# Side-chain substitutions in a minibinder against a Microvirga RidA protein

A leucine in one of the target's loops, next in sequence to two threonines, offered a greasy landing point in a site made mostly of loops. The target was a RidA family protein from Microvirga, and the starting design was a helical minibinder of 71 residues.

Target sequence: MTIVPPPLAPPLREINPPKWPSPRGYSHAMAGTGTFVFIGGQIATDNAGRVTTLGLVPQARQALRNLRTVLAEAGGAPEHIAQMTWYVLDIDHYRATLRELGLVYREIMGRHFPAMVLVEVTGLVEPAAVVEIAATAILPPGRPLPADGPPASELNFDAQNSSRLAKEARNE

Starting binder: DQEEELREIYRVVKKLYKKYKNDDDPKNRKFRERVRILYFTIKNLLESDMEVSEELFDDIVDEAAELVKED

Folding the sequences together gives this model.
């Protein structure tokens, strides 16, 4: 059985002052209504809960994958992220790897650039971690949260984009 | 063979970790952080059942060598 999530209501509204330079890789604000999902800080833990990668770029990749996993458990997708905060141990290393980090971000989050904060910190709780990423998402109104952990495709959505979903249903 | 090499690197990095973990000199902060990160990364790998990719192993070797030179 192919389980396809229903079409989503329009995503958050990006807000950038029109007379300011265009931001690159973020938005100045995101606005929306719905259910708030507060996602705790994610680090580069593997499936056993250990940090086993070395370096900012590999750890950011894994931390973003972990964030996306938690978001999916809440019934969300990257376009629902309104704000994201990065805590890094070494801001100079971050500046030196912007291009690689941009490629990693796009691989996992696509073309969605939420309101963004990135700051240096003097420590993270996990001694092997070099980056921690937190986020807040807003799910569209009328989208129920998973009650007992069903697959995301079983979520009840009020809005639909039927063309893609109908294709999968017809293939049965 | 790779595990034996990783354990040898672990012993070297552990000595650096112990040497610097209580060093409060601000000039050593970034060096101390790099040692700590590498030490716990190797420790986590040795405590796991995962195979270490050749790329990750090479990165560990390179970082350990740099830390020894900078010590």
């Amino acid at each position: 059985m192919t389980i396809v999530p229903p079409p989503l209501a329009p995503p958050l509204r990006e807000i950038n002052p029109p007379k300011w330079p265009s931001p690159r890789g973020y938005s100045h604000a995101m606005a929306g209504t719905g259910t708030f999902v507060f996602i705790g800080g994610q680090i580069a833990t593997d499936n056993a809960g250990r940090v086993t990668t070395l370096g900012l770029v590999p750890q950011a990749r894994q931390a973003l994958r972990n964030l996306r996993t938690v978001l999916a458990e809440a019934g969300g997708a990257p376009e629902h992220i309104a704000q994201m905060t990065w805590y890094v141990l070494d801001i100079d290393h971050y500046r030196a790897t912007l291009r690689e980090l941009g490629l990693v971000y796009r691989e996992i989050m696509g073309r969605h650039f939420p309101a963004m904060v990135l700051v240096e910190v003097t420590g993270l709780v996990e001694p092997a971690a070099v980056v921690e990423i937190a986020a807040t998402a807003i799910l569209p109104p009328g989208r129920p949260l998973p009650a007992d952990g069903p697959p995301a495709s079983e979520l009840n959505f009020d809005a639909q984009n039927s063309s893609r979903l109908a294709k999968e249903a017809r293939n049965e | 063979d790779q595990e034996e090499e990783l354990r040898e690197i672990y012993r070297v990095v552990k000595k650096l970790y112990k040497k610097y973990k209580n060093d409060d000199d601000p000039k050593n902060r970034k060096f101390r952080e790099r040692v700590r990160i590498l030490y716990f990364t190797i420790k986590n790998l040795l405590e796991s059942d995962m195979e270490v990719s050749e790329e990750l192993f090479d990165d560990i070797v390179d970082e350990a060598a740099e830390l020894v030179k900078e010590d």

All structures and changes in binding described here were computed, and none was measured at the bench. Each variant was built on the best design so far, called the incumbent, and compared with it.

At the start, the binder's second helix supplied nearly all the contacts. Its Leu38 and Thr41 lay against that leucine, target Leu54. Binder Arg36, Ile37 and Phe40 covered target Pro127, Ala128 and Val130, Asn44 hydrogen-bonded to the backbone of target Val51, and Lys30 formed a salt bridge with target Asp90.

## The first helix and the middle of the second

R11E reversed the charge of a residue in the binder's first helix that had no stable contact with the target. The predicted effect was neutral, and the starting design stayed. The glutamate made no lasting contact either, which probably explained the indifference to charge.

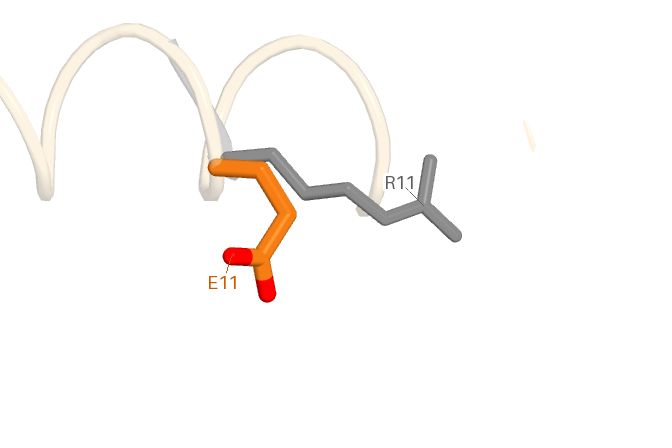
R11E, with no target residue near enough to draw; close-ups show the old side chain in gray, the new one in orange and target residues in blue. Throughout, dashed lines are the polar contacts of just the one model drawn; the text follows the consensus of the predictions, so the two can differ.

I37W replaced an isoleucine that rested on target Val130. The result was a large predicted loss, and the variant was dropped. It could no longer be placed on the target with confidence, suggesting that the indole ring was too bulky for this spot.

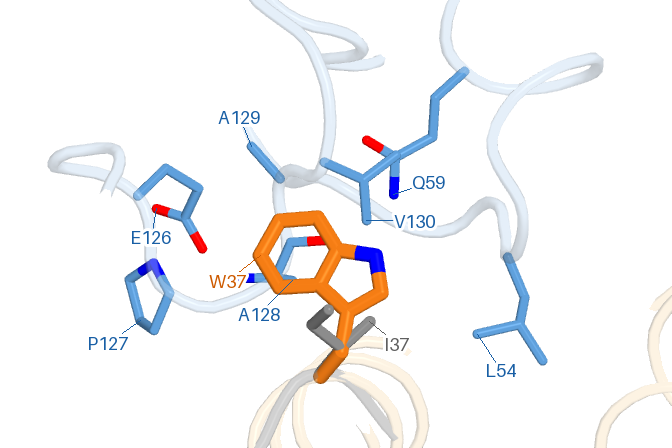
I37W laid onto the earlier design's pose, with target Leu54, Pro127, Ala128 and Val130.

## The end of the second helix and the adjoining loop

S48L changed a binder loop serine that had no consistent partner on the target. Predicted affinity was about the same, so the incumbent remained. The leucine reached target Ala48 and Arg50, while binder Lys30 lost its salt bridge to target Asp90, and the two changes may have offset each other.

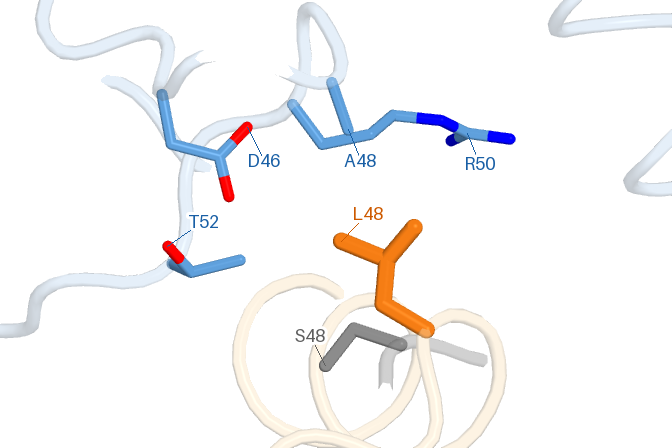
S48L, with the old binder laid onto the new pose, near target Asp46, Ala48, Arg50 and Thr52.

L45P altered a leucine of the second helix that leaned on target Thr52. This was expected to reduce affinity and was not kept. The proline made no stable contact and the pose shifted. Binder Met50 and Leu56 found new contacts, but Leu38 and Thr41 left target Leu54, and Asn44 lost its backbone hydrogen bond. Proline lacks the amide hydrogen that helices rely on, so it may have distorted this end of the helix.

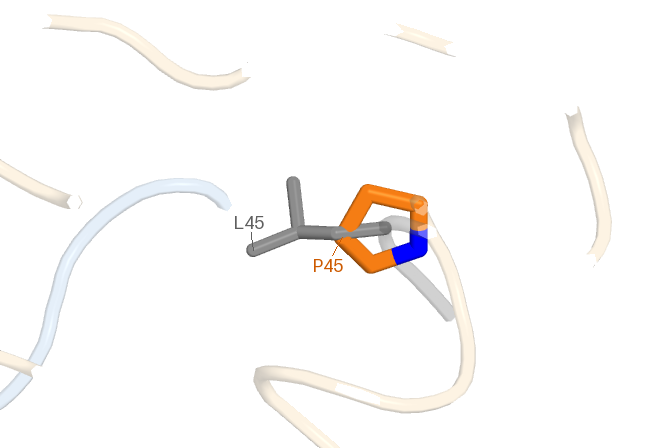
L45P, with the old binder laid onto the new pose and no target residue close enough to draw.

## Beside target Leu89 and Val130

E33Q took the charge off a second-helix glutamate that only grazed target Leu89 and Thr122. The predicted effect was positive, and this variant became the incumbent. The glutamine settled against Leu89. A neutral amide was probably easier to accommodate beside a leucine, and near the target's acidic Asp90, than a carboxylate.

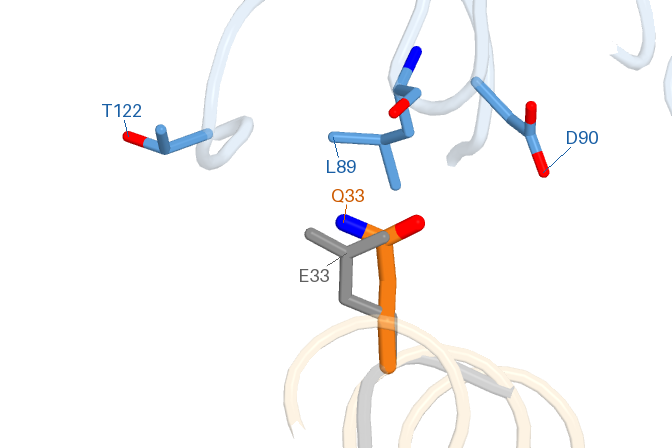
E33Q, with the old binder laid onto the new pose, beside target Leu89, Asp90 and Thr122.

I37V shortened the isoleucine, which now touched both target Leu89 and Val130. The variant was expected to be a stronger binder and took over, retaining Gln33. Valine kept only the Val130 contact. Elsewhere, binder Lys30 packed against target Asp90, and Glu47 lost its salt bridge to target Arg50. Together with the tryptophan result, this suggested a tight space where a smaller side chain let the helix sit better.

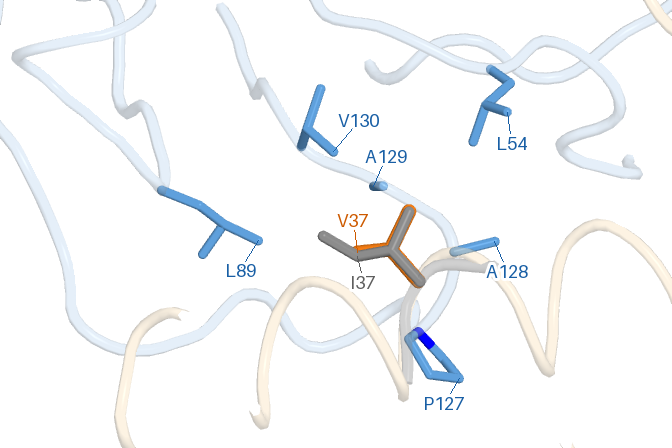
I37V among target Leu54, Leu89, Pro127, Ala128 and Val130.

## The Pro127 loop and the threonine loop

K30A+F40W+S48A changed the binder at well-separated points. Lys30 had formed salt bridges with target Asp90 and Glu120, Phe40 had touched target Pro127, Ala128 and Glu168, and Ser48 had by now come to rest on target Arg50. The combination was predicted to be strongly deleterious and was discarded. Ala30 had no stable contact, Trp40 kept Pro127 and Ala128, and Ala48 still met Arg50. Losing the salt bridges was a plausible cause, although no substitution was tested alone.

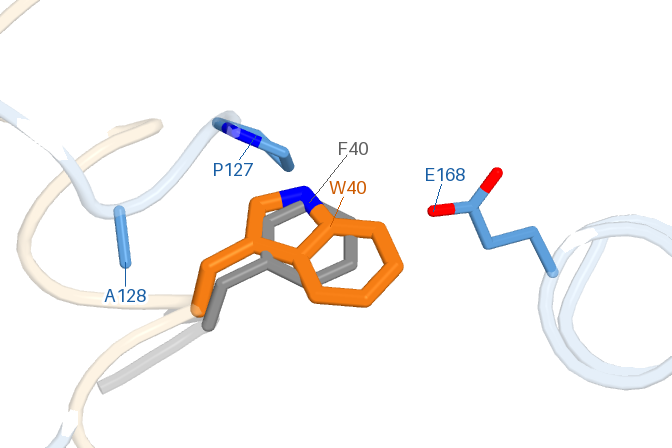
F40W with target Pro127, Ala128 and Glu168.

L56F enlarged a leucine in the binder's third helix that lightly brushed target Thr52 and Leu54. A predicted loss followed, leaving the incumbent in place. The ring packed against target Thr52, Thr53 and Leu54, but binder Thr41 lost Leu54, Phe40 lost Ala128, and the Asn44 hydrogen bond disappeared. The new contacts seemed to come at the expense of the second helix.

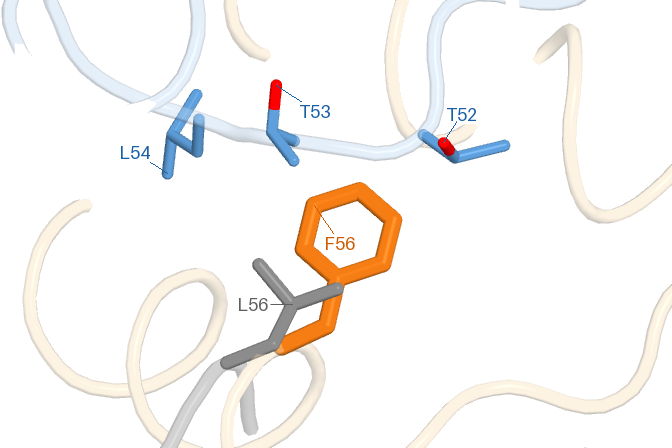
L56F beside target Thr52, Thr53 and Leu54.

R36L+F40Y+I60P replaced two binder residues that lay on target Pro127, Arg36 and Phe40, along with Ile60, which just reached target Leu54. The variant was expected to be a much weaker binder and was set aside. No reliable pose emerged. A proline inside the third helix may have damaged the fold, but its effect could not be separated from the others.

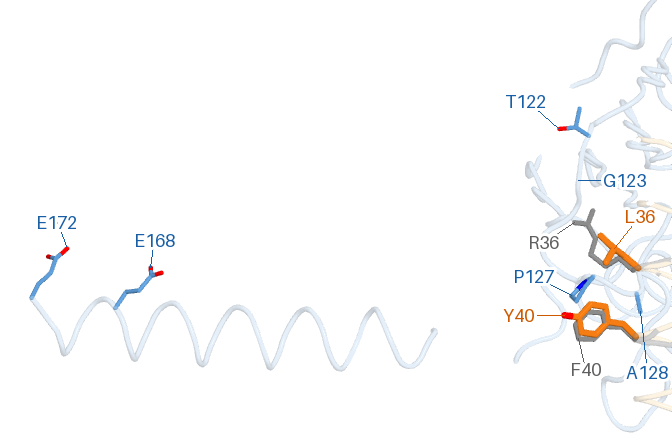
F40Y and R36L with target Thr122, Pro127, Ala128, Glu168 and Glu172.

## The outer helices and the Leu54 contact

Y10F removed the hydroxyl from a first-helix tyrosine with no lasting target contact. No appreciable change in affinity was predicted, and the substitution was not adopted. The phenylalanine likewise stayed out of the interface.

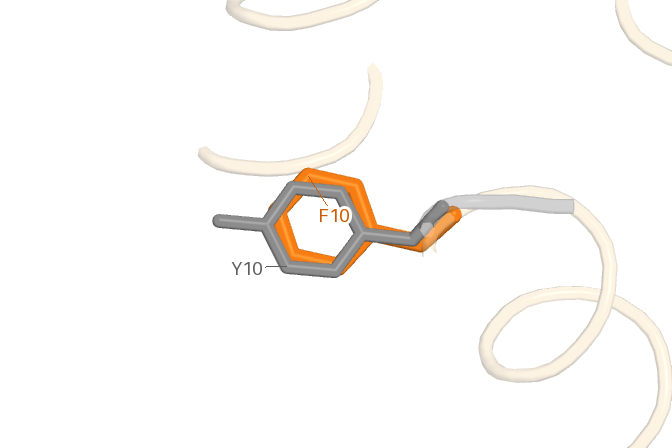
Y10F, with no target residue near enough to draw.

L38I+F40Y+T41N altered the binder's Leu38 and Thr41, both on target Leu54, and Phe40, on the Pro127 loop. The predicted effect was negative, so the incumbent held. Tyr40 kept target Pro127 and Ala128, and Asn41 touched target Thr52 and Leu54 and hydrogen-bonded to the Thr53 backbone. Ile38, however, scarcely reached Leu54. Poorer hydrophobic cover of that leucine may have outweighed the new hydrogen bond.

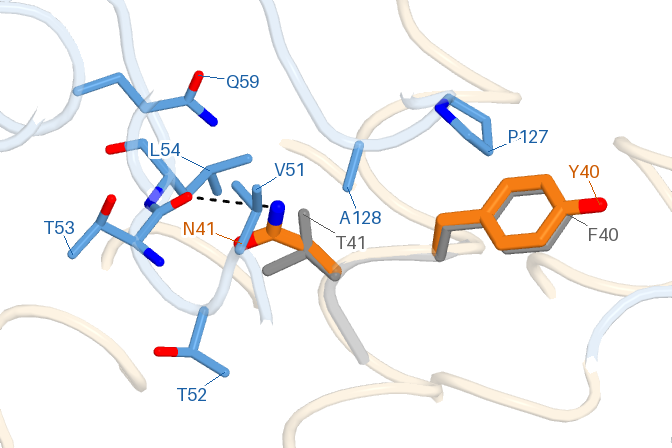
T41N and F40Y with target Thr52, Thr53, Leu54, Pro127 and Ala128.

K69A trimmed a lysine near the binder's C-terminus that had no regular contact with the target. It was predicted to be neutral and was not carried forward. The alanine found no partner either, as might be expected outside the interface.

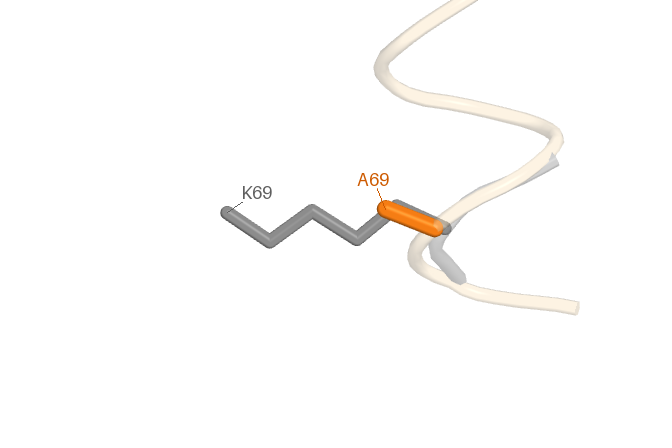
K69A, with no target residue within drawing range.

K21G+S48A+D59E changed binder Lys21, which touched target Glu172, Ser48, which touched target Arg50, and Asp59, which skimmed target Leu54. The set was expected to reduce affinity sharply and was dropped. The binder took a different pose, with Gly21 out of contact, Ala48 on target Pro127 and Glu59 on Leu54. Glycine could have loosened the first helix, but the cause of the rearrangement was not isolated.

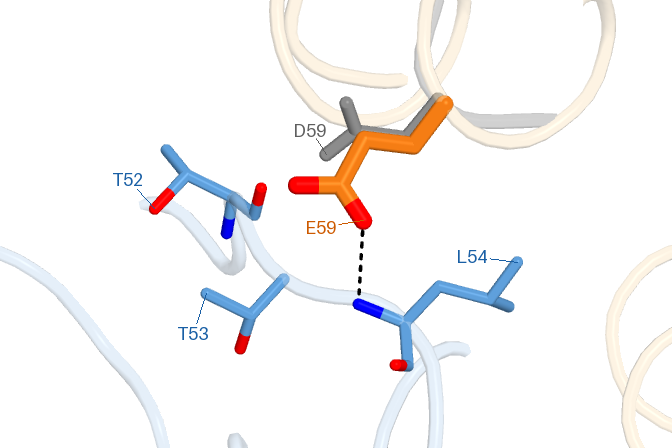
D59E, with the old binder laid onto the new pose, near target Thr52, Thr53 and Leu54.

## The acidic patch and the length of the second helix

K30R+T41V+E47K replaced the binder lysine paired with target Asp90 and Glu120, the threonine on target Leu54, and a glutamate at the edge of target Arg50. This brought a predicted gain, and all three substitutions entered the incumbent.

Arg30 kept the salt bridges, added one to target Asp92, and hydrogen-bonded to the backbone of target Leu89. Val41 packed against target Thr52, Thr53, Leu54 and Ala128, while Lys47 remained marginal to Arg50. Arginine's broad guanidinium group suits clustered carboxylates, and valine offers threonine's shape with a methyl in place of the hydroxyl. Either could have helped, but the credit could not be divided.

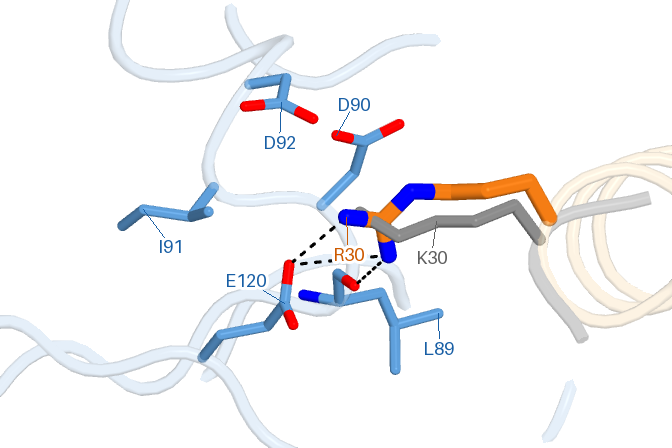
K30R with target Leu89, Asp90, Asp92 and Glu120.

## The third helix

D59A removed the binder carboxylate that lay at the fringe of target Leu54. The predicted effect was strongly negative, and the variant was discarded. Its placement on the target was uncertain. So faint an original contact did not explain a loss this large.

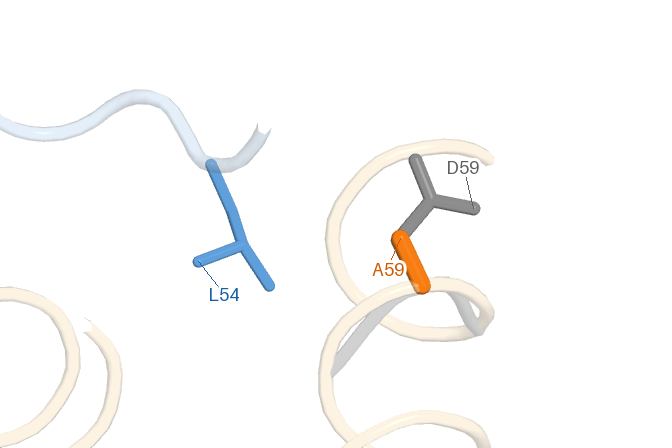
D59A laid onto the earlier design's pose, with target Leu54.

L56F was tried again on the updated incumbent, where the leucine still made only glancing contact with target Thr52 and Leu54. It was predicted to be deleterious and was not kept. The ring again met target Thr52, Thr53 and Leu54, but this time no other contacts were lost. Displaced contacts therefore could not be the whole explanation, and the ring may simply have fitted poorly.

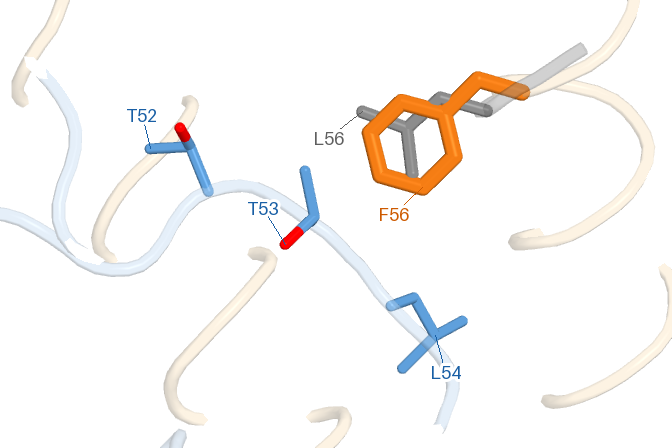
L56F against target Thr52, Thr53 and Leu54.

## The center of the interface

R36K+V37I+F40M changed binder Arg36, on target Pro127, Val37, on target Ala128 and Val130, and Phe40, on Pro127 and Ala128. The predicted loss was large, and the incumbent stood. Each replacement touched the same residues as its predecessor, so the contacts offered no explanation. Isoleucine had already fared worse than valine at position 37, but the lysine and methionine could also have contributed.

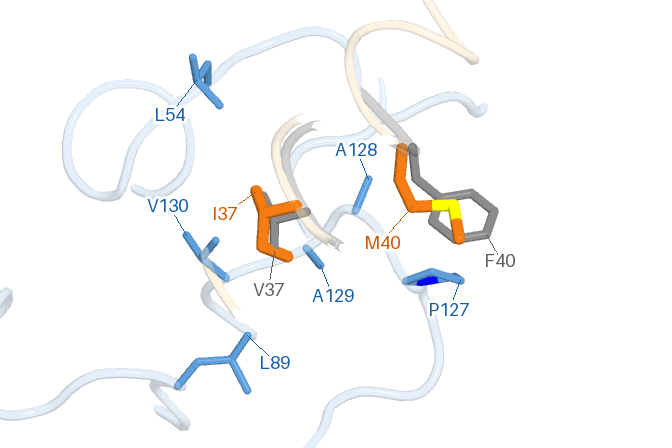
V37I and F40M with target Leu89, Pro127, Ala128 and Val130.

V41Y put an aromatic ring in place of the valine nestled among target Thr52, Thr53, Leu54 and Ala128. The variant was expected to be a far weaker binder and was not adopted. The tyrosine packed along target Val51 to Leu54 and hydrogen-bonded to the Thr52 backbone, but it lost Ala128, and binder Asn44 came off target Arg50. It was probably too large to sit between the two loops.

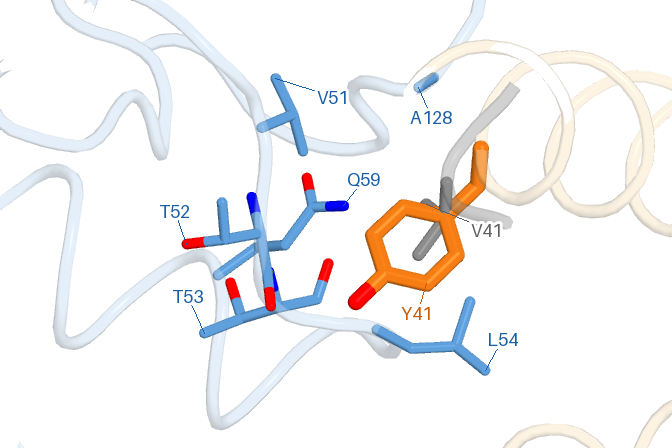
V41Y with target Val51, Thr52, Thr53, Leu54 and Ala128.

## What the target asked of a binder

The best design carried K30R+E33Q+I37V+T41V+E47K. It was expected to be a much stronger binder than the start, and its interface was modelled with confidence.

Final binder: DQEEELREIYRVVKKLYKKYKNDDDPKNRRFRQRVRVLYFVIKNLLKSDMEVSEELFDDIVDEAAELVKED

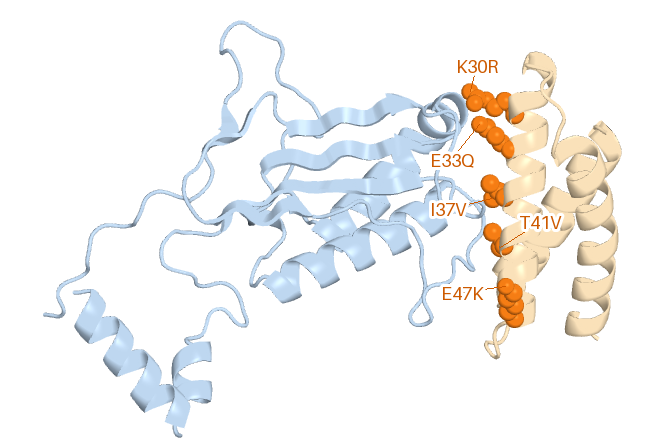
The whole final complex, with the target in pale blue, the binder in pale orange and side chains that differ from the start as orange spheres.

The predictions favored an interface carried by the second helix, with compact hydrophobic residues at its center. Binder Val37 sat on target Ala128 and Val130, and Val41 bridged Leu54 and Ala128, with Leu38 also covering Leu54. Arg36 and Phe40 lay on target Pro127, though neither was ever changed alone.

At one end, the predictions favored positive charge facing the target's acidic patch: binder Arg30 engaged Asp90, Asp92 and Glu120, and Arg29 also paired with Glu120. Neutral glutamine was preferred to glutamate at position 33. At the other end, binder Asn44 hydrogen-bonded to the target's Val51 backbone, while Leu45 and Met50 rested on Thr52.

The substitutions tried at binder positions 10, 11 and 69 made little predicted difference. The predictions argued against aromatic rings at 37, 41 and 56, proline within the helices, and alanine in place of Asp59, even where the new side chain added contacts.